User: The target is the divalent-cation tolerance protein CutA: MPALIVFCTAASPEEARTLTEALVGEKLAACVSVVSQVHSTYWWRGRMERANESLLIIKTQSGKFTALARRIKELHAYSVPEILAVPVVKGNPDYLKWLKESLLPSPPRKRGSRGVAGTGFPPSRE

The starting nanobody is: DVQLQESGGGLVQAGGSLRLSCAASGSITDDMKYGWWRQAPGKEREFVARIKGGDDILLADSVKGRFTISIDSAENTLALQMNRLKPEDTAVYYCFAGERKAYWGQGTQVTVSS

This is the structural model for those sequences.
């Protein structure tokens, strides 16, 4: 399956951390890197708006995208969150192998799939 | 811009109830998410509850069965009914609204004494 990099902006560093823990803990992403402060500029309702946000750089696989996007939309403070995917066309093979393996289900004895309990968000249903 | 104003915080004994309200500038709409985050002393801000469209509700596990989030259409306010309060619920509670960006209230203090 092709790897994806998914960009998502969060309303705050606390939200970015909470999203990160949910996405990684639920095996929807192998890794999330956060740039804690970005400055967004855009047109909104006829005005040029500015926002201080956090940027999530999400590493996952194409087969996870629909579930990943749905989970972000559930948890995100925005009703219209930025969720933009780009394909990874080349990468370090060892890293790509690790990424793929990180997204495989754990053995069945593990109850840690509810592993977002410390984030304050309810876990998604599997 | 959406302006948000919380009310209803205060001191309550463990096991008691409080109702928080959040007034929004303009009408509450189905296009926005509305909700509550809280920050306990010495802790990071954490999610409590949110609602979209009057019936799309998400609650934190720590408050399920005790807290109810709703929109009061008659008063044009977001409400958080907090029952069976515990000392662990002591925090500043922040109202938010979000569509393409988030708007935050200034917070209201809730203190639950044992």

Reply: Every structure and binding outcome discussed here is a computational prediction, not a measurement.

User: Numbering sequentially along each chain, what does methionine in place of the binder's Leu59 do?

Reply: This mutation is predicted to be neutral. Leu59, in CDR2, only grazes the target's Pro122, and methionine does the same. The starting nanobody remains the parent sequence.

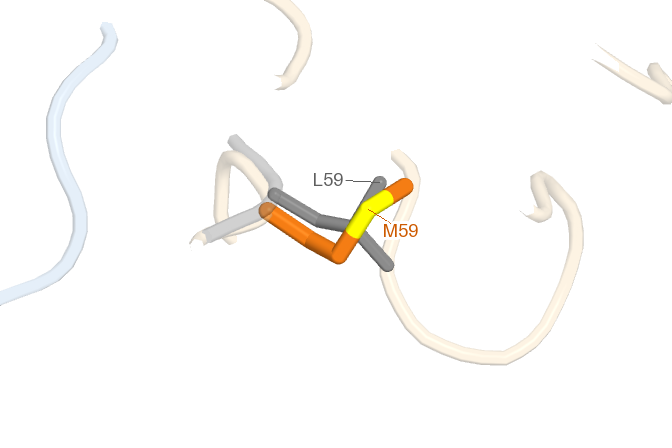
Methionine in place of Leu59, with the old side chain gray and the new one orange; target residues, blue in close-ups, are too distant to appear. The close-ups each come from a single predicted structure, whose polar contacts are dashed; the discussion ignores those that don't recur across predictions.

User: What about serine in place of Phe96?

Reply: It is predicted to be strongly deleterious. This CDR3 phenylalanine rests against the target's Ala77, and with serine no reliable binding arrangement emerges. A small polar side chain may lack the hydrophobic bulk needed here.

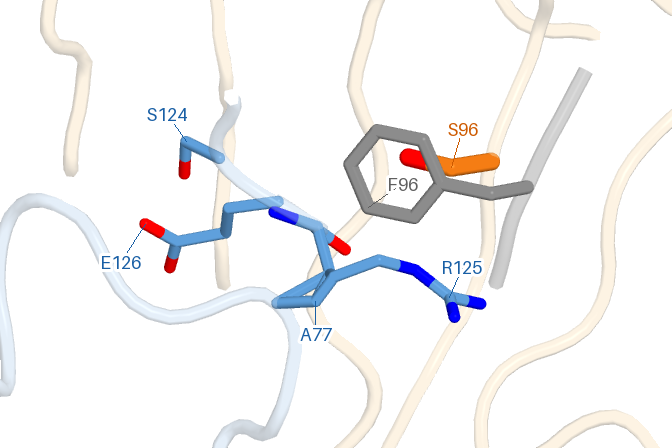
Serine in place of Phe96, with target Ala77, Ser124, Arg125 and Glu126.

User: And serine in place of Gly98?

Reply: That is predicted to be very harmful. Gly98, in CDR3, lightly touches target Ala77, Tyr78 and Ser79, and the mutant cannot be placed with confidence. There may be no room for a side chain beside this target loop.

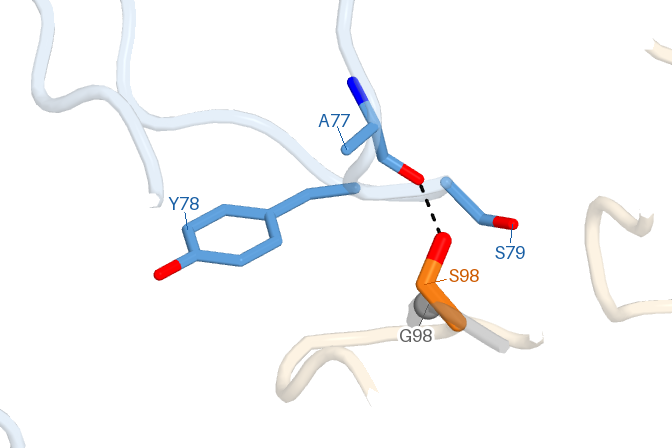
Serine in place of Gly98, beside target Ala77, Tyr78 and Ser79.

User: How does phenylalanine in place of Leu59 fare?

Reply: It is predicted to be harmless, with no gain either, so leucine stays. The faint contact with target Pro122 disappears, which suggests that it matters little.

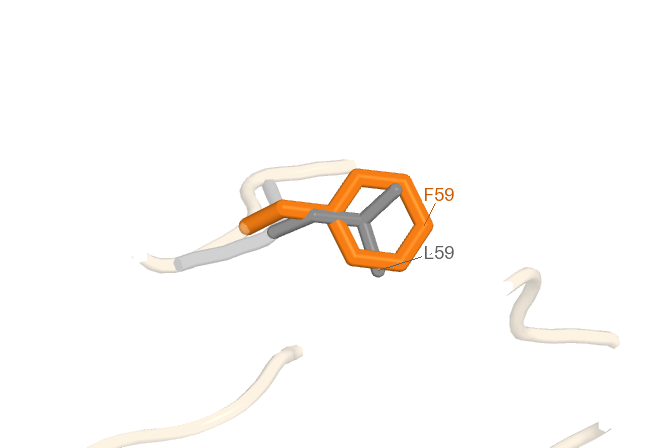
Phenylalanine in place of Leu59, with no target residue near enough to draw.

User: What happens with tryptophan in place of Lys33?

Reply: The prediction is a strongly deleterious effect. Lys33, in CDR1, hydrogen-bonds to the backbone of target Lys73 and His76 and lies against Tyr78 and Ser79. Tryptophan yields no convincing complex. Lysine's slender chain and charged tip suit the carbonyls exposed at a helix end, which a bulky ring probably cannot reach in the same way.

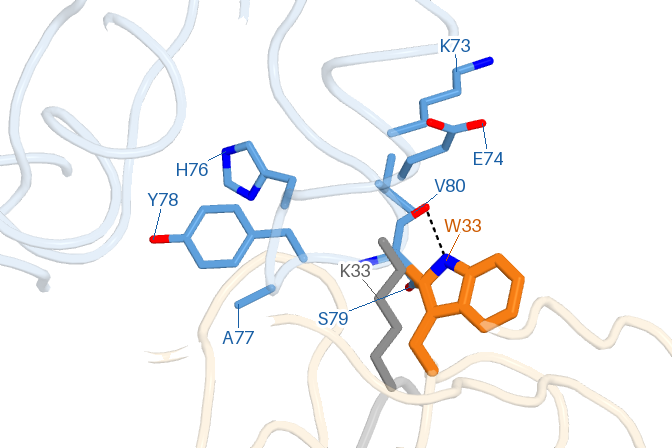
Tryptophan in place of Lys33, with target Lys73, Glu74 and His76 through Val80.

User: And threonine in place of Arg100?

Reply: This mutation is predicted to be highly beneficial. The CDR3 arginine lies against target Tyr42 and Trp44 and forms a salt bridge with Glu82. Threonine gives up that bridge but keeps both aromatic contacts, adds target Val80, and hydrogen-bonds to Tyr42 through both backbone and side chain. A short, branched residue with a hydroxyl seems to fit this largely nonpolar patch better. The mutant becomes the parent sequence.

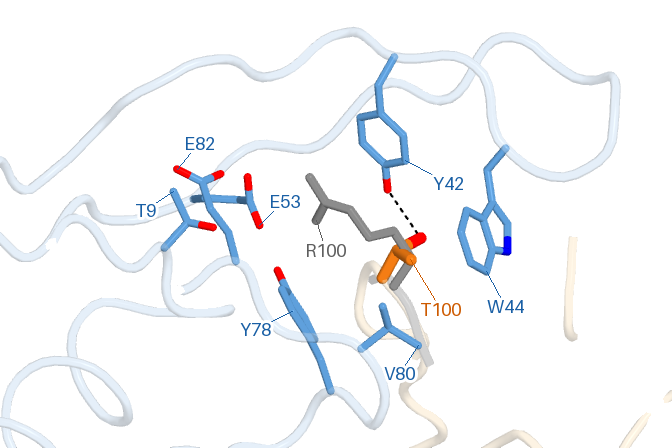
Threonine in place of Arg100, with target residues including Tyr42, Trp44, Val80 and Glu82.

User: What does glycine in place of Lys101 do?

Reply: It is predicted to be very harmful. In the parent sequence, this CDR3 lysine makes a salt bridge with target Glu49 and a hydrogen bond to the backbone of target Arg50. Glycine merely brushes target Tyr42, Trp44 and Tyr78, and the nanobody shifts. Binder Asp1 now pairs with target Arg47, and binder Met32 meets Trp44. However, the binder loses the salt bridge from Asp31 to target Arg45, the packing of Leu58 against target Leu75, and the backbone bond from Thr100 to target Tyr42. Lys101 appears to anchor the orientation.

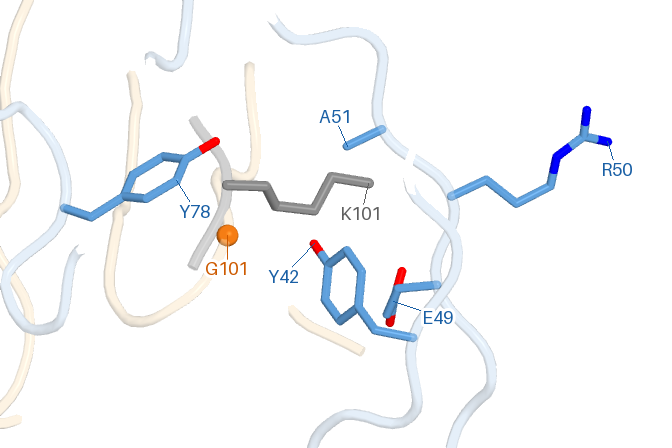
Glycine in place of Lys101, with target Tyr42, Glu49, Arg50, Ala51 and Tyr78.

User: And glutamate in place of Lys101?

Reply: This too is predicted to be strongly deleterious. No dependable complex is modelled, plausibly because the attraction to target Glu49 turns into repulsion between two acids.

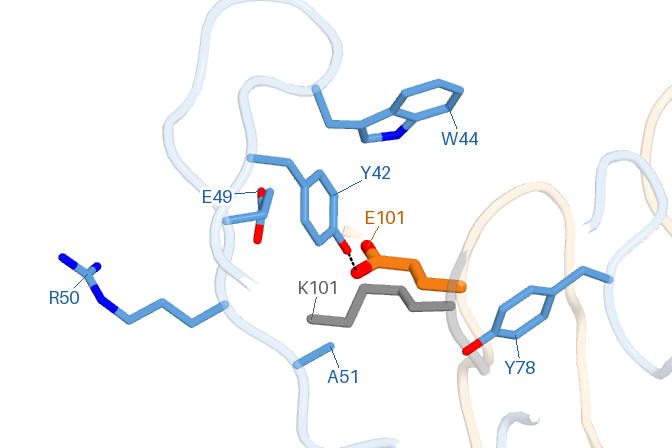
Glutamate in place of Lys101, with target residues including Glu49, Arg50 and Ala51.

User: How about serine in place of Leu58?

Reply: Serine here is predicted to be very harmful. The CDR2 leucine sits against target Leu75, whereas serine makes no lasting contact, and binder Trp37 also loses its packing against target Glu14. The hydrophobic pairing of the two leucines probably helps seat this face of the nanobody.

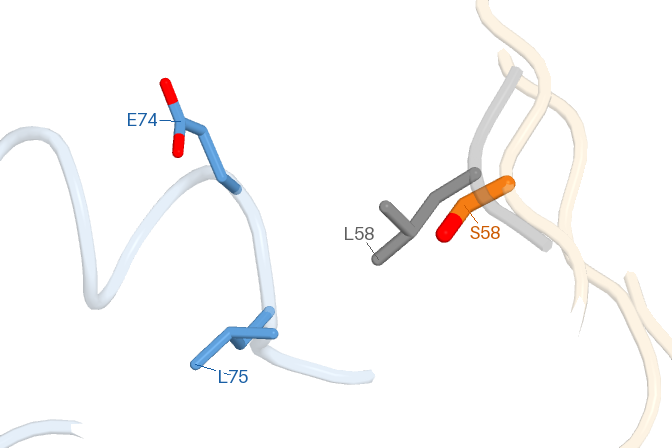
Serine in place of Leu58, with target Glu74 and Leu75.

User: What about tyrosine in place of Lys52?

Reply: That is predicted to be helpful, and it joins Thr100 in the parent sequence. Both residues at this CDR2 position lean on target Ser79, so the contacts alone do not explain the gain.

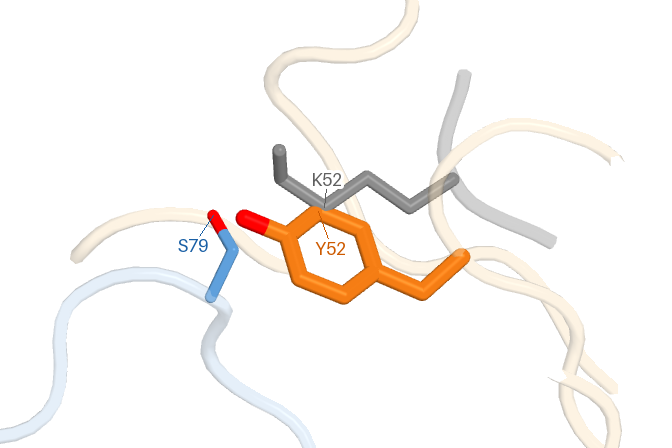
Tyrosine in place of Lys52, beside target Ser79.

User: And asparagine in place of Gly98?

Reply: A strongly deleterious effect is predicted. In the current parent sequence, Gly98 shares a main-chain hydrogen bond with target Ser79, while the mutant has no trustworthy placement. As with serine, a side chain may obstruct this close approach.

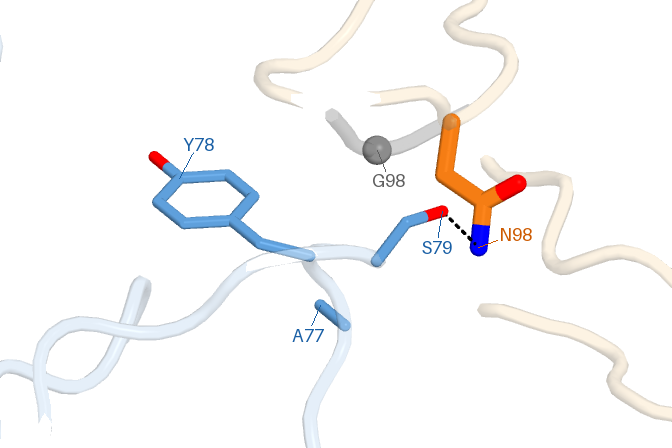
Asparagine in place of Gly98, with target Ala77, Tyr78 and Ser79.

User: What does phenylalanine in place of Leu59 do in this parent sequence?

Reply: Again it is predicted to be neutral. Neither residue consistently touches the target, and leucine is retained.

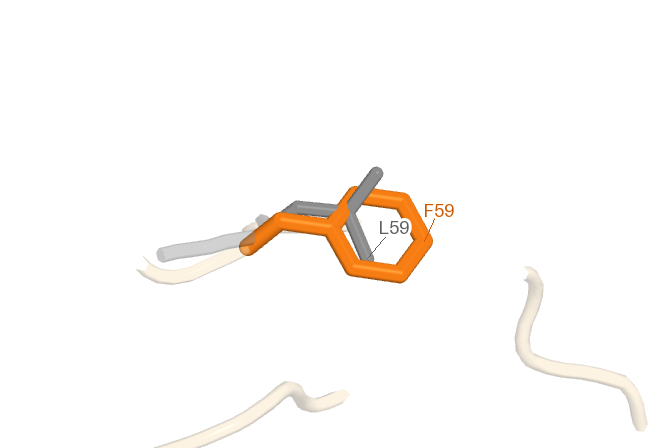
Phenylalanine in place of Leu59, with no target residue within drawing range.

User: What about asparagine in place of Arg50, lysine in place of Gly53 and isoleucine in place of Phe96 together?

Reply: The combination is predicted to be beneficial. In CDR2, Asn50 keeps arginine's hydrogen bond to the backbone of target Glu74, and position 53 has no stable contact before or after. Ile96 touches target Ala77 more lightly than phenylalanine but remains hydrophobic. Elsewhere, binder Lys33 gains a hydrogen bond to the Glu74 backbone, and the binder's framework Arg45 gains a salt bridge with target Glu14. No single mutation can be credited, and all three enter the parent sequence.

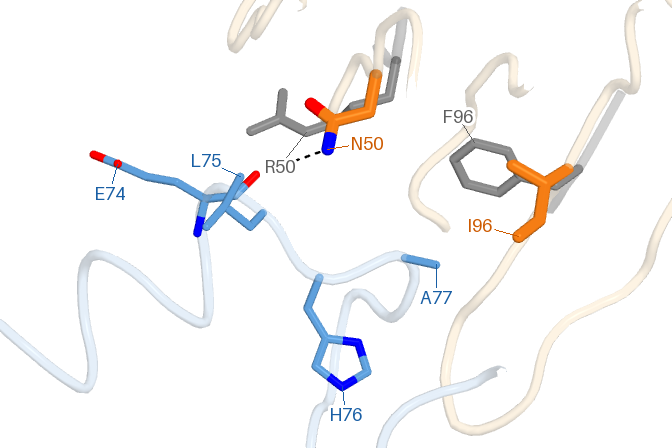
Asparagine in place of Arg50 and isoleucine in place of Phe96, with target Glu74 through Ala77.

User: How does leucine in place of Gly98 fare?

Reply: It is predicted to be very harmful. Where glycine allows backbone pairing with target Ser79, leucine gives no credible complex. Small, polar and hydrophobic replacements all fare badly, which points to a lack of space or a backbone shape that needs glycine.

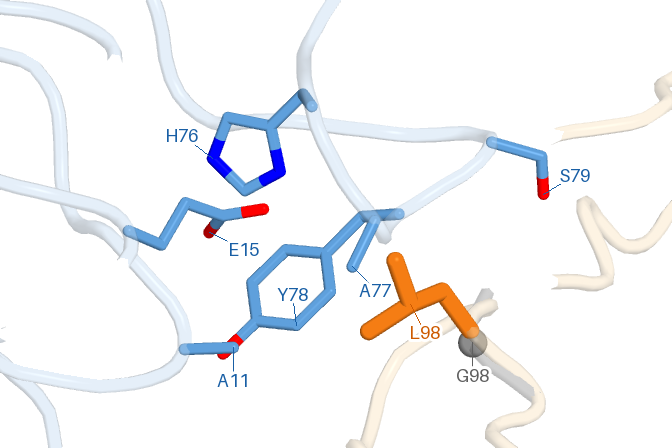
Leucine in place of Gly98, laid onto the parent sequence's pose, with target residues including Ala77, Tyr78 and Ser79.

User: And serine in place of Lys33, asparagine in place of Leu58 and valine in place of Ala102?

Reply: Together they are predicted to be strongly deleterious. In the parent sequence, Lys33 bonds to the backbone of target Lys73, Glu74 and His76, Leu58 rests on target Glu74 and Leu75, and Ala102 in CDR3 skims target Ala11 and Tyr78. The mutant cannot be positioned reliably. Earlier mutants make positions 33 and 58 likely contributors, but the effects cannot be separated.

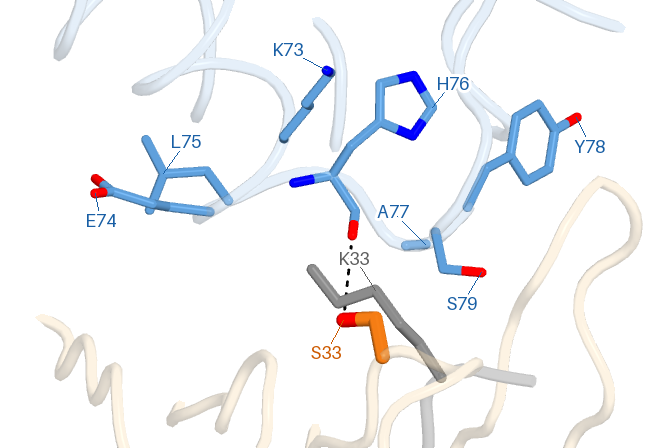
Serine in place of Lys33, with target Lys73 through Ser79.

User: What about glutamate in place of Asp31, isoleucine in place of Tyr52 and isoleucine in place of Thr100?

Reply: This mutant is predicted to be very harmful. In CDR1, Glu31 preserves the salt bridge with target Arg45 and the backbone bond to target Ser79. Ile52 hardly reaches Ser79. Ile100 still meets target Tyr42, Trp44 and Val80, but it has no hydroxyl and its hydrogen bonding to Tyr42 is gone. Binder Glu99 also loses its hydrogen bond to Trp44. These losses may explain the decline, though no one mutation can be blamed.

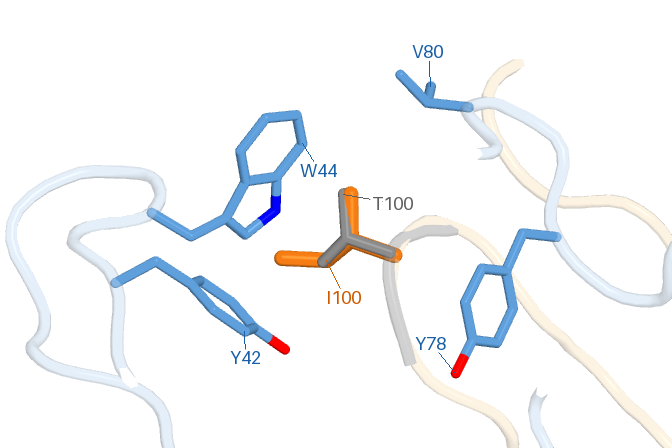
Isoleucine in place of Thr100, with target Tyr42, Trp44, Tyr78 and Val80.

User: Which design is best overall?

Reply: It carries Asn50, Tyr52, Lys53, Ile96 and Thr100, together predicted to be highly beneficial relative to the start, and its interface is modelled with confidence: DVQLQESGGGLVQAGGSLRLSCAASGSITDDMKYGWWRQAPGKEREFVANIYKGDDILLADSVKGRFTISIDSAENTLALQMNRLKPEDTAVYYCIAGETKAYWGQGTQVTVSS

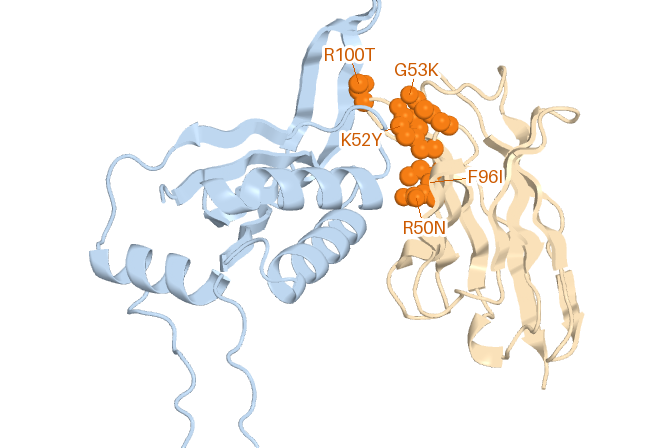
The whole final complex, with the target pale blue, the binder pale orange and side chains that differ from the start as orange spheres.

User: What does this target want from a binder?

Reply: The predictions favor a CDR3 that pairs with the target's backbone. Gly98 bonds to target Ser79, and Glu99 bonds to Ser79 and Val80 while engaging target Trp44 and Arg45. They favor a short hydroxyl-bearing threonine at 100 against target Tyr42, and a positive lysine at 101 facing target Glu49.

Around the target's helix end, they favor lysine at 33 and a hydrogen-bond donor at 50 for the backbone, with leucine at 58 against target Leu75. Along the adjoining loop, tyrosine is preferred at 52 and a hydrophobic residue at 96. In the final model, binder Asp31, Glu44 and Arg45 also pair with target Arg45, Arg17 and Glu14 respectively, and binder Trp37 lies against target Glu14 and Glu15.

Binder position 59 tolerates methionine or phenylalanine without benefit. The predictions argue against a side chain at 98, tryptophan at 33, serine at 58 or 96, and removing or reversing the charge at 101.